# A nanobody against serine acetyltransferase

Target, serine acetyltransferase from Paraburkholderia: MSLWTRAKLCLIDNPRGSMMVGLYRLAHQASVKKRGLSGFNLIWAVPVLLGYKYLTELVLGYEIPAATKIGQGFRIHHGYGIVINKHAIFGKNVDIRHGVTVGCKMLTDGTQGPSPVIEDDVELGANSVIIGGITIGQGAKIGAAAVVTRDVPPRAVMIGNPARQIR

Starting nanobody, numbered sequentially along the chain: QVQLVETGGGSVQAGDSLTLSCAASERDISKYVMGWYRQVPGKEREPVAALRSRRGYTNYADSVEGRFTISRDNAKNTMYLRMSSLKPEDTAVYYCAAREFGSDDAEYDYWGQGTQVTVSS

Predicted complex (target, then binder):
Amino acid sequence: MSLWTRAKLCLIDNPRGSMMVGLYRLAHQASVKKRGLSGFNLIWAVPVLLGYKYLTELVLGYEIPAATKIGQGFRIHHGYGIVINKHAIFGKNVDIRHGVTVGCKMLTDGTQGPSPVIEDDVELGANSVIIGGITIGQGAKIGAAAVVTRDVPPRAVMIGNPARQIR
Amino acid sequence: QVQLVETGGGSVQAGDSLTLSCAASERDISKYVMGWYRQVPGKEREPVAALRSRRGYTNYADSVEGRFTISRDNAKNTMYLRMSSLKPEDTAVYYCAAREFGSDDAEYDYWGQGTQVTVSS
């Protein structure tokens, strides 16, 4: 299935998720322009970023920071209660459901560790938790409510808390 | 077991560039999560940059984003840190570090001995 055909199907079947992705894409552009440090860009970018933050977090009930690096083809299903650390990296064509947490954890030396890398074609099941400086390998599927704290091989299917590979 | 050796440190002026190298003893460094840390005397070691996966995903500390670039040459078994627009605050001992994919706690197990970078104003 081509990316173009997939994008059309997403718009028809998932208008809320498409809106959430659209909001992120607009805010992300403002986040990039803010780093350019032009006075004119700051006049436009700061209100956009503040508006995005308060709309998404206070009104719509999710947290996907504008600065987060998310590849093309990102799909959000339902989307309530998603919380993503801004340092997480998402590859292409990642699907994410409601209630997913993607965050860092404290290292043994007491400092905050890095956030997860979610590779291409990964599916994150509802209410799953992905924590730490780990990588979720290409094409992996994370089951609903799974708690993932270790690297996941490509195409693995993970379930449970702590998550274990079942396929 | 992998052994890591950093090279390329030295003294430079603010605004200059430096490239650090981390040579690894292991033939296939792409199976490791690798990164750079730095330590200022009297402070805790802090992360600078990381190569997170076989596919080359990278993370950077906020203080170096846009100025530093991490990369890897698998044929030479070497990881690099290209540091540009250096500031006096970047003065530190720089360490390369590695861990295997799937390791417990996601913390680095292998460390180099460090290379000094000094940036004069």
């Amino acid at each position: 299935m081509s990316l173009w055909t997939r994008a059309k199907l997403c718009l028809i079947d998932n208008p809320r998720g498409s809106m959430m992705v659209g909001l992120y894409r607009l805010a992300h552009q403002a986040s990039v322009k803010k780093r350019g440090l032009s006075g004119f860009n700051l006049i436009w970018a700061v209100p956009v970023l503040l508006g995005y933050k308060y709309l998404t977090e206070l009104v719509l009930g999710y947290e996907i920071p504008a600065a987060t690096k998310i590849g093309q083809g990102f799909r959000i299903h339902h989307g309530y209660g998603i919380v993503i650390n801004k340092h997480a990296i998402f590859g292409k064509n990642v699907d994410i459901r409601h209630g997913v947490t993607v965050g860092c954890k404290m290292l043994t030396d007491g400092t905050q560790g890095p956030s997860p890398v979610i590779e291409d074609d990964v599916e994150l099941g509802a209410n799953s938790v992905i924590i730490g400086g780990i990588t979720i390998g290409q094409g992996a599927k994370i089951g609903a409510a799974a708690v993932v704290t270790r690297d996941v091989p490509p195409r693995a299917v993970m379930i449970g808390n702590p998550a274990r590979q079942i396929r | 077991q992998v052994q890591l050796v950093e090279t390329g440190g030295g003294s430079v002026q603010a605004g200059d560039s430096l490239t650090l190298s981390c040579a690894a003893s292991e033939r296939d460094i792409s199976k490791y999560v690798m990164g750079w840390y730095r330590q200022v005397p009297g402070k805790e070691r802090e992360p600078v940059a990381a190569l997170r996966s076989r596919r080359g995903y990278t993370n950077y500390a906020d203080s170096v984003e846009g100025r530093f670039t991490i990369s890897r040459d698998n044929a030479k078994n070497t990881m690099y840190l290209r540091m540009s627009s250096l500031k006096p605050e970047d003065t530190a001992v720089y360490y390369c570090a590695a861990r295997e994919f799937g390791s417990d706690d996601a913390e680095y197990d292998y460390w180099g001995q460090g290379t000094q970078v000094t940036v004069s104003s």

All structures and effects on binding here are computed, not measured, and reflect how a structure prediction model judges each interface.

## CDR2 and CDR3 on the target's loops

When R52→L + N59→W + S103→G is modeled, the complex is stabilized. In CDR2, R52 hydrogen-bonds to the target backbone at S115, G133 and I134. L52 gives up those bonds but still lies against V117 and G133, and adds P114. W59 trades a hydrogen bond to the target's H87 backbone for packing across H87, G113 and P114, while G103 in CDR3 only grazes the target. Nonpolar cover around P114 may explain the gain, though no substitution is tested alone. This design becomes the parent.

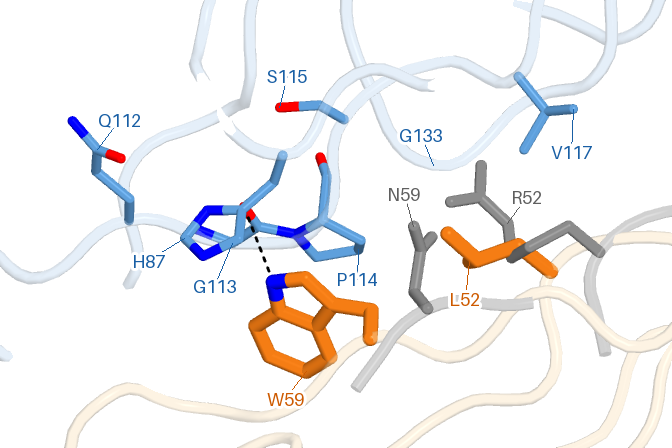
R52→L and N59→W near target H87, P114, V117 and G133, with old side chains gray, new ones orange and target residues blue. These views use one predicted model apiece and draw its polar contacts as dashes; the discussion ignores those that don't recur across predictions.

For A106→D + E107→T, the predicted binding verdict is neutral. Neither CDR3 position holds a steady contact in the parent. D106 forms a salt bridge with target K105 and a hydrogen bond to the G133 backbone, while T107 stays free. The new contacts bring no net benefit, so the parent is kept.

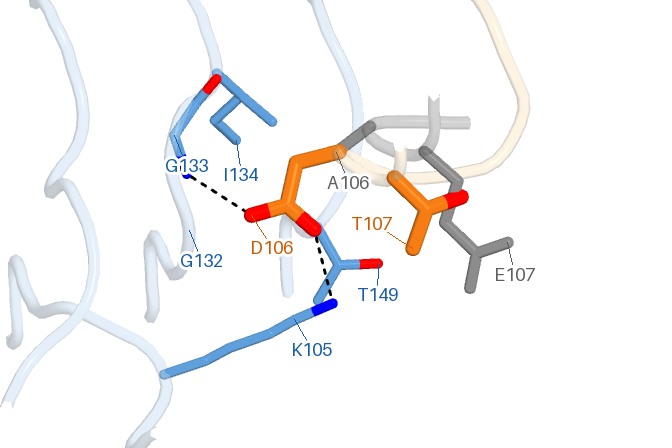
A106→D and E107→T with target K105, G132 and G133.

R54→K + Y57→F + G102→K is predicted to make the nanobody bind far worse. In the parent, R54 has no lasting contact, Y57 rests on target I89 and V117, and the G102 backbone hydrogen-bonds to target D151. The variant cannot be placed reliably, so the cause is unresolved, although lysine may crowd the close approach at 102.

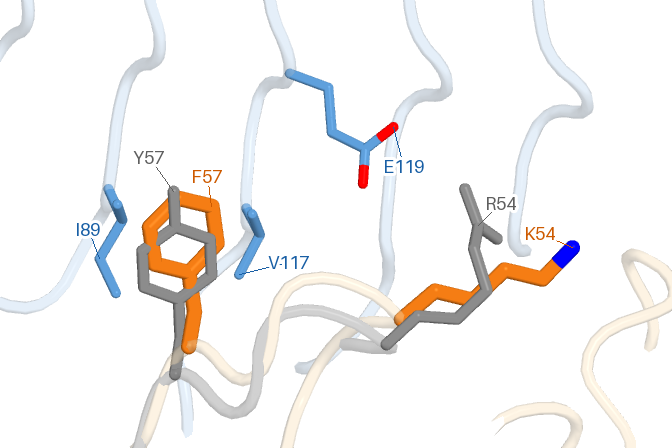
Y57→F and R54→K with target I89, V117 and E119.

The R55→K + W59→N variant is a weaker predicted binder than the parent. K55 replaces a salt bridge to target D120 with a hydrogen bond to Q138. N59 only brushes the target where the indole covered H87, G113 and P114, and binder L52 also loses P114. Salt bridges gained elsewhere apparently do not compensate, and the parent stands.

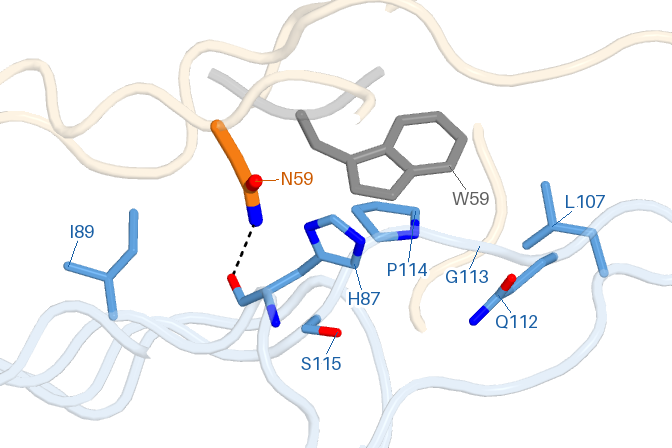
W59→N with target H87, G113, P114 and S115.

## CDR3 beside target K105, R150 and D151

Modeling F101→P + D104→G + A106→D gives a more stable complex. P101 barely reaches target D151, like the phenylalanine before it. G104 lies lightly along I134, T149 and R150, where the aspartate only grazed R150, and D106 gains a salt bridge with target K105. Since D106 also appears in a neutral design, the proline and glycine may matter by reshaping the loop. All three are carried forward.

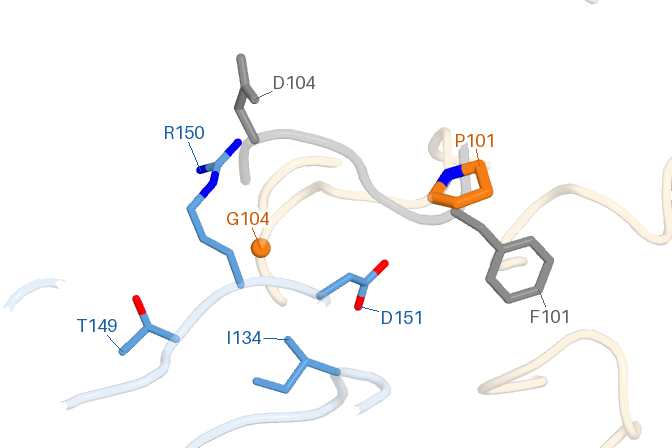
D104→G and F101→P with target I134, T149, R150 and D151, the old binder laid onto the new pose.

Looking at S53→K + G103→K + G104→K, the computed verdict is strongly unfavorable. In the parent, S53 skims target E119 and T135, G103 makes a backbone-to-backbone hydrogen bond with D151, and G104 sits near R150. No dependable pose emerges for the variant. Long, positive side chains near target K105 and R150 could bring both crowding and repulsion.

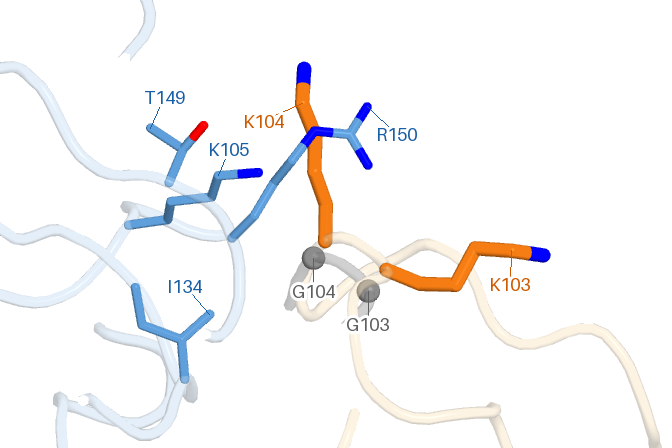
G103→K and G104→K with target K105, I134, T149 and R150.

E107→T + D109→A makes the nanobody bind better in the prediction. T107 gives up the glutamate's salt bridge with target R150, and binder D106 now pairs with that arginine. Binder position 109 has no steady contact before or after. The handover may suit the loop, but the contacts do not clearly explain the gain. This design is the new parent.

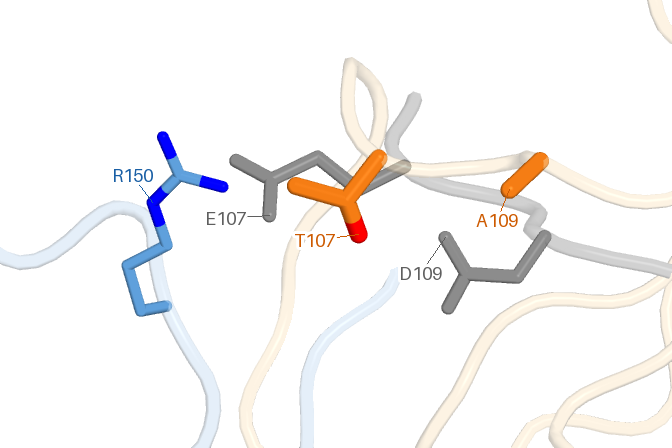
E107→T and D109→A with target R150.

The G103→K + T107→V variant is expected to bind far more weakly than the parent. K103 keeps the backbone bond to target D151 but brings a positive charge close to R150, and V107 loses threonine's light touch on that arginine. Binder D106 leaves R150 and, along with D105, pairs with target K105. Repulsion at R150 is a plausible contributor.

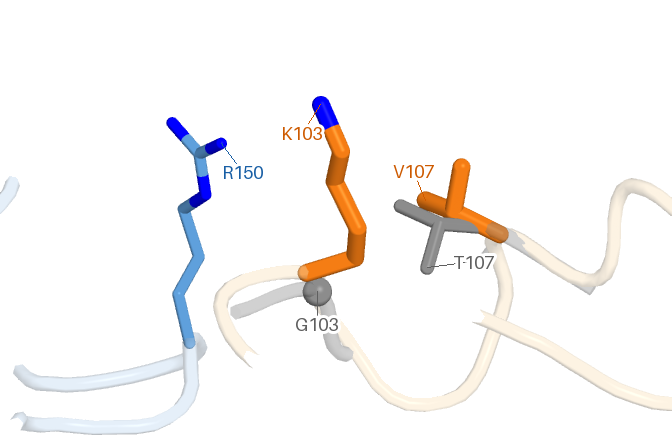
G103→K and T107→V with target R150.

With V33→Y + G103→E + G104→E, the modeled complex is greatly destabilized. Y33 in CDR1 remains at the fringe of the interface. E103 loses the backbone bond to target D151, and although E104 forms a salt bridge with target K105, binder D106 again leaves R150. Designs with either charge at 103 and 104 fare badly, suggesting that room or backbone shape matters more than charge.

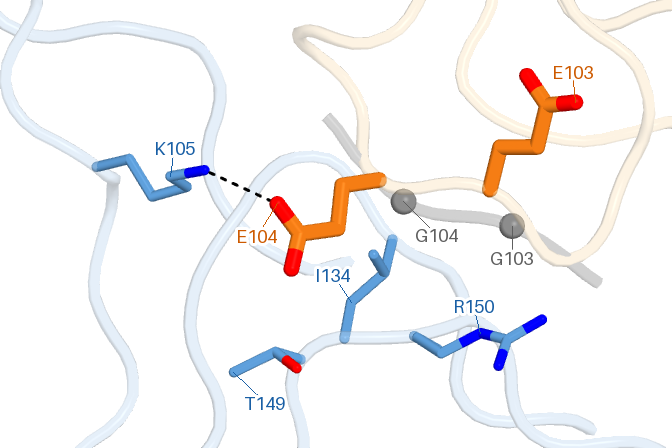
G103→E and G104→E with target K105, I134, T149 and R150.

## The target's P114 and G133 loops

The predicted verdict on W59→N + G103→S + T107→D is strongly unfavorable. N59 touches target P114 and hydrogen-bonds to the S115 backbone, but no longer covers H87 and G113. S103 preserves the backbone bond to D151, and D107 takes the R150 salt bridge from binder D106. These polar contacts seem a poor exchange for the indole's broad surface, though the other substitutions may share the cost.

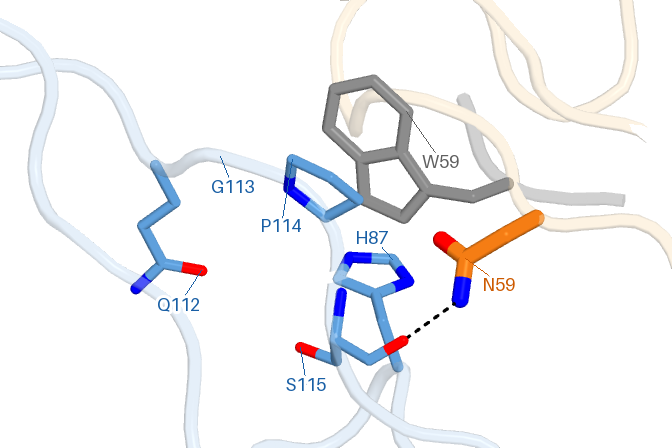
W59→N with target H87, G113, P114 and S115.

G104→I + D105→L + D106→P makes predicted binding far worse. In the parent, D105 lies against target G132 and hydrogen-bonds to the G133 backbone, while D106 pairs with R150. Nonpolar side chains can supply neither bond, and isoleucine adds bulk where glycine skims the target. The variant's pose is too uncertain to separate these effects.

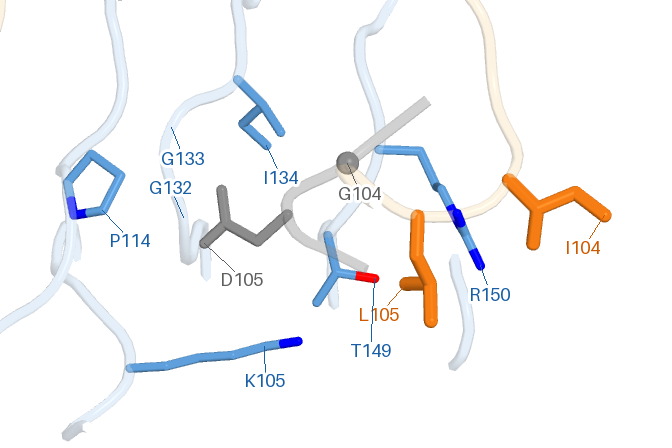
D105→L and G104→I with target K105, G132, G133 and R150, the variant laid onto the parent's pose.

The W59→N + D106→A variant is a far weaker predicted binder than the parent. N59 again settles by target P114 and S115, leaving H87 and G113, and A106 has no carboxylate to offer R150. The size of the drop may reflect weakening CDR2 and CDR3 together.

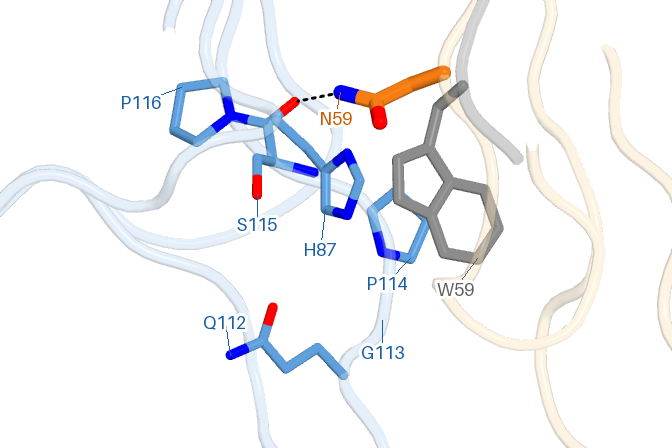
W59→N with target H87, P114, S115 and P116.

When W59→Q + D105→M is modeled, the complex is destabilized. Q59 hydrogen-bonds to the target backbone at H87 and S115 but lacks the ring's packing. M105 nestles among target K105, I131, G132 and T149, yet the bond to G133 disappears, as does binder D106's salt bridge with R150. The methionine's extra packing appears not to repay these losses, and the parent stays.

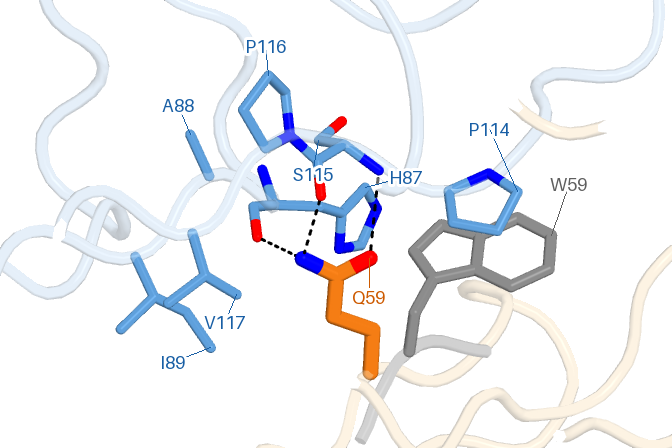
W59→Q with target H87, P114 and S115.

## Around target E119 and D151

For S53→H + R55→G + R99→N, the computed binding verdict is strongly unfavorable, and no credible pose results. In the parent, S53 and R55 only graze target T135 and E119, respectively. R99 in CDR3 both hydrogen-bonds to the target's G133 backbone and forms a salt bridge with D151. Asparagine is short and uncharged, so losing this link is the likeliest cause, though it is not isolated.

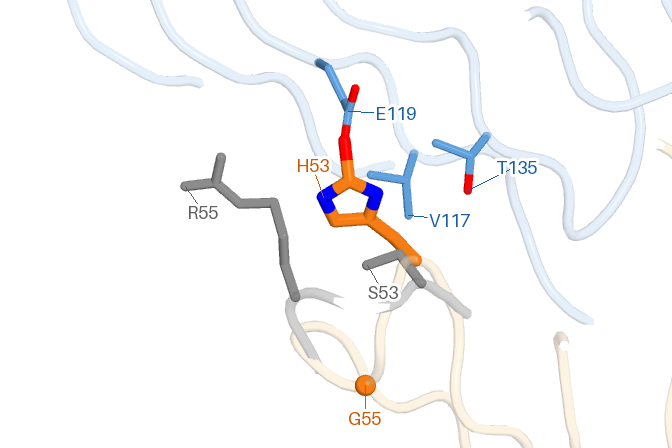
S53→H and R55→G with target V117, E119 and T135.

R54→E + R55→K is predicted to make the nanobody bind better. K55 forms a salt bridge with target E119, which the arginine barely reached. Position 54 has no steady contact as either residue, but glutamate may help position the lysine. K55 also appears in a weaker design alongside N59, so its value may depend on context. Both substitutions are kept.

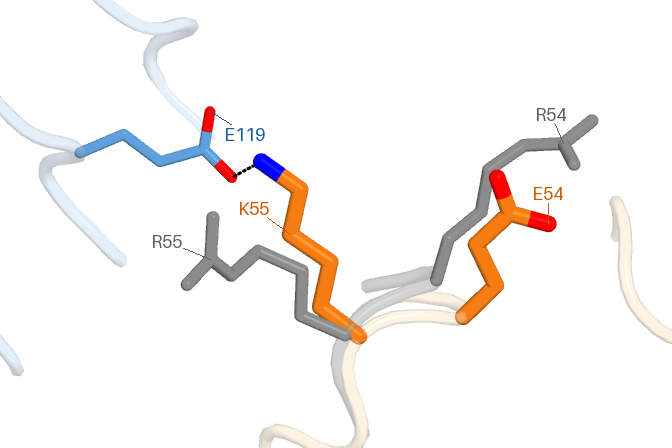
R55→K and R54→E with target E119.

## The assembled interface

This last design is the best overall, with a confidently modeled interface and far better predicted binding than the start. It carries R52→L + R54→E + R55→K + N59→W + F101→P + S103→G + D104→G + A106→D + E107→T + D109→A.

Final nanobody: QVQLVETGGGSVQAGDSLTLSCAASERDISKYVMGWYRQVPGKEREPVAALLSEKGYTWYADSVEGRFTISRDNAKNTMYLRMSSLKPEDTAVYYCAAREPGGGDDTYAYWGQGTQVTVSS

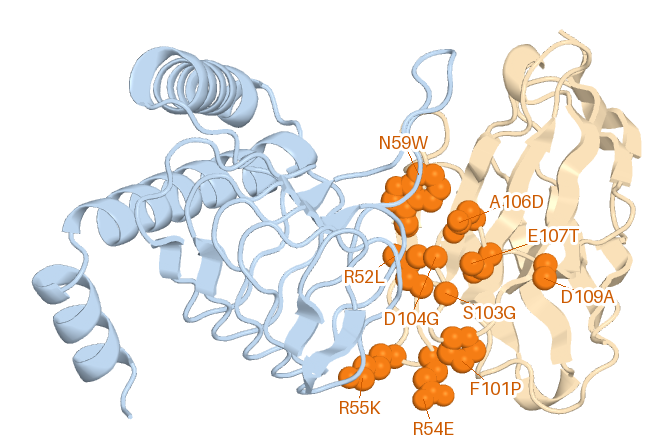
The whole final complex, with the target pale blue, the binder pale orange and side chains that differ from the start as orange spheres.

## What the target wants from a binder

In CDR2, the predictions favor nonpolar and aromatic cover: L52 on target V117 and G133, Y57 on I89 and V117, and W59 across H87, G113 and P114. Around this patch, binder K55 pairs with target E119, and framework D62 with target K86.

In CDR3, they favor well-placed charges on a compact loop. Binder R99 links target G133 and D151, D105 bonds to the G133 backbone, and D106 pairs with R150, with a small, neutral T107 alongside. Glycines at 102 to 104 appear to let the backbone run close to the target and hydrogen-bond to D151.

The predictions disfavor small or polar replacements for W59, bulky side chains in the glycine run, positive charge beside target R150, and removal of binder R99, D105 or D106. Each of these is inferred from combined substitutions. An added salt bridge does not by itself ensure better predicted binding, especially when it comes at the expense of existing packing or backbone contacts.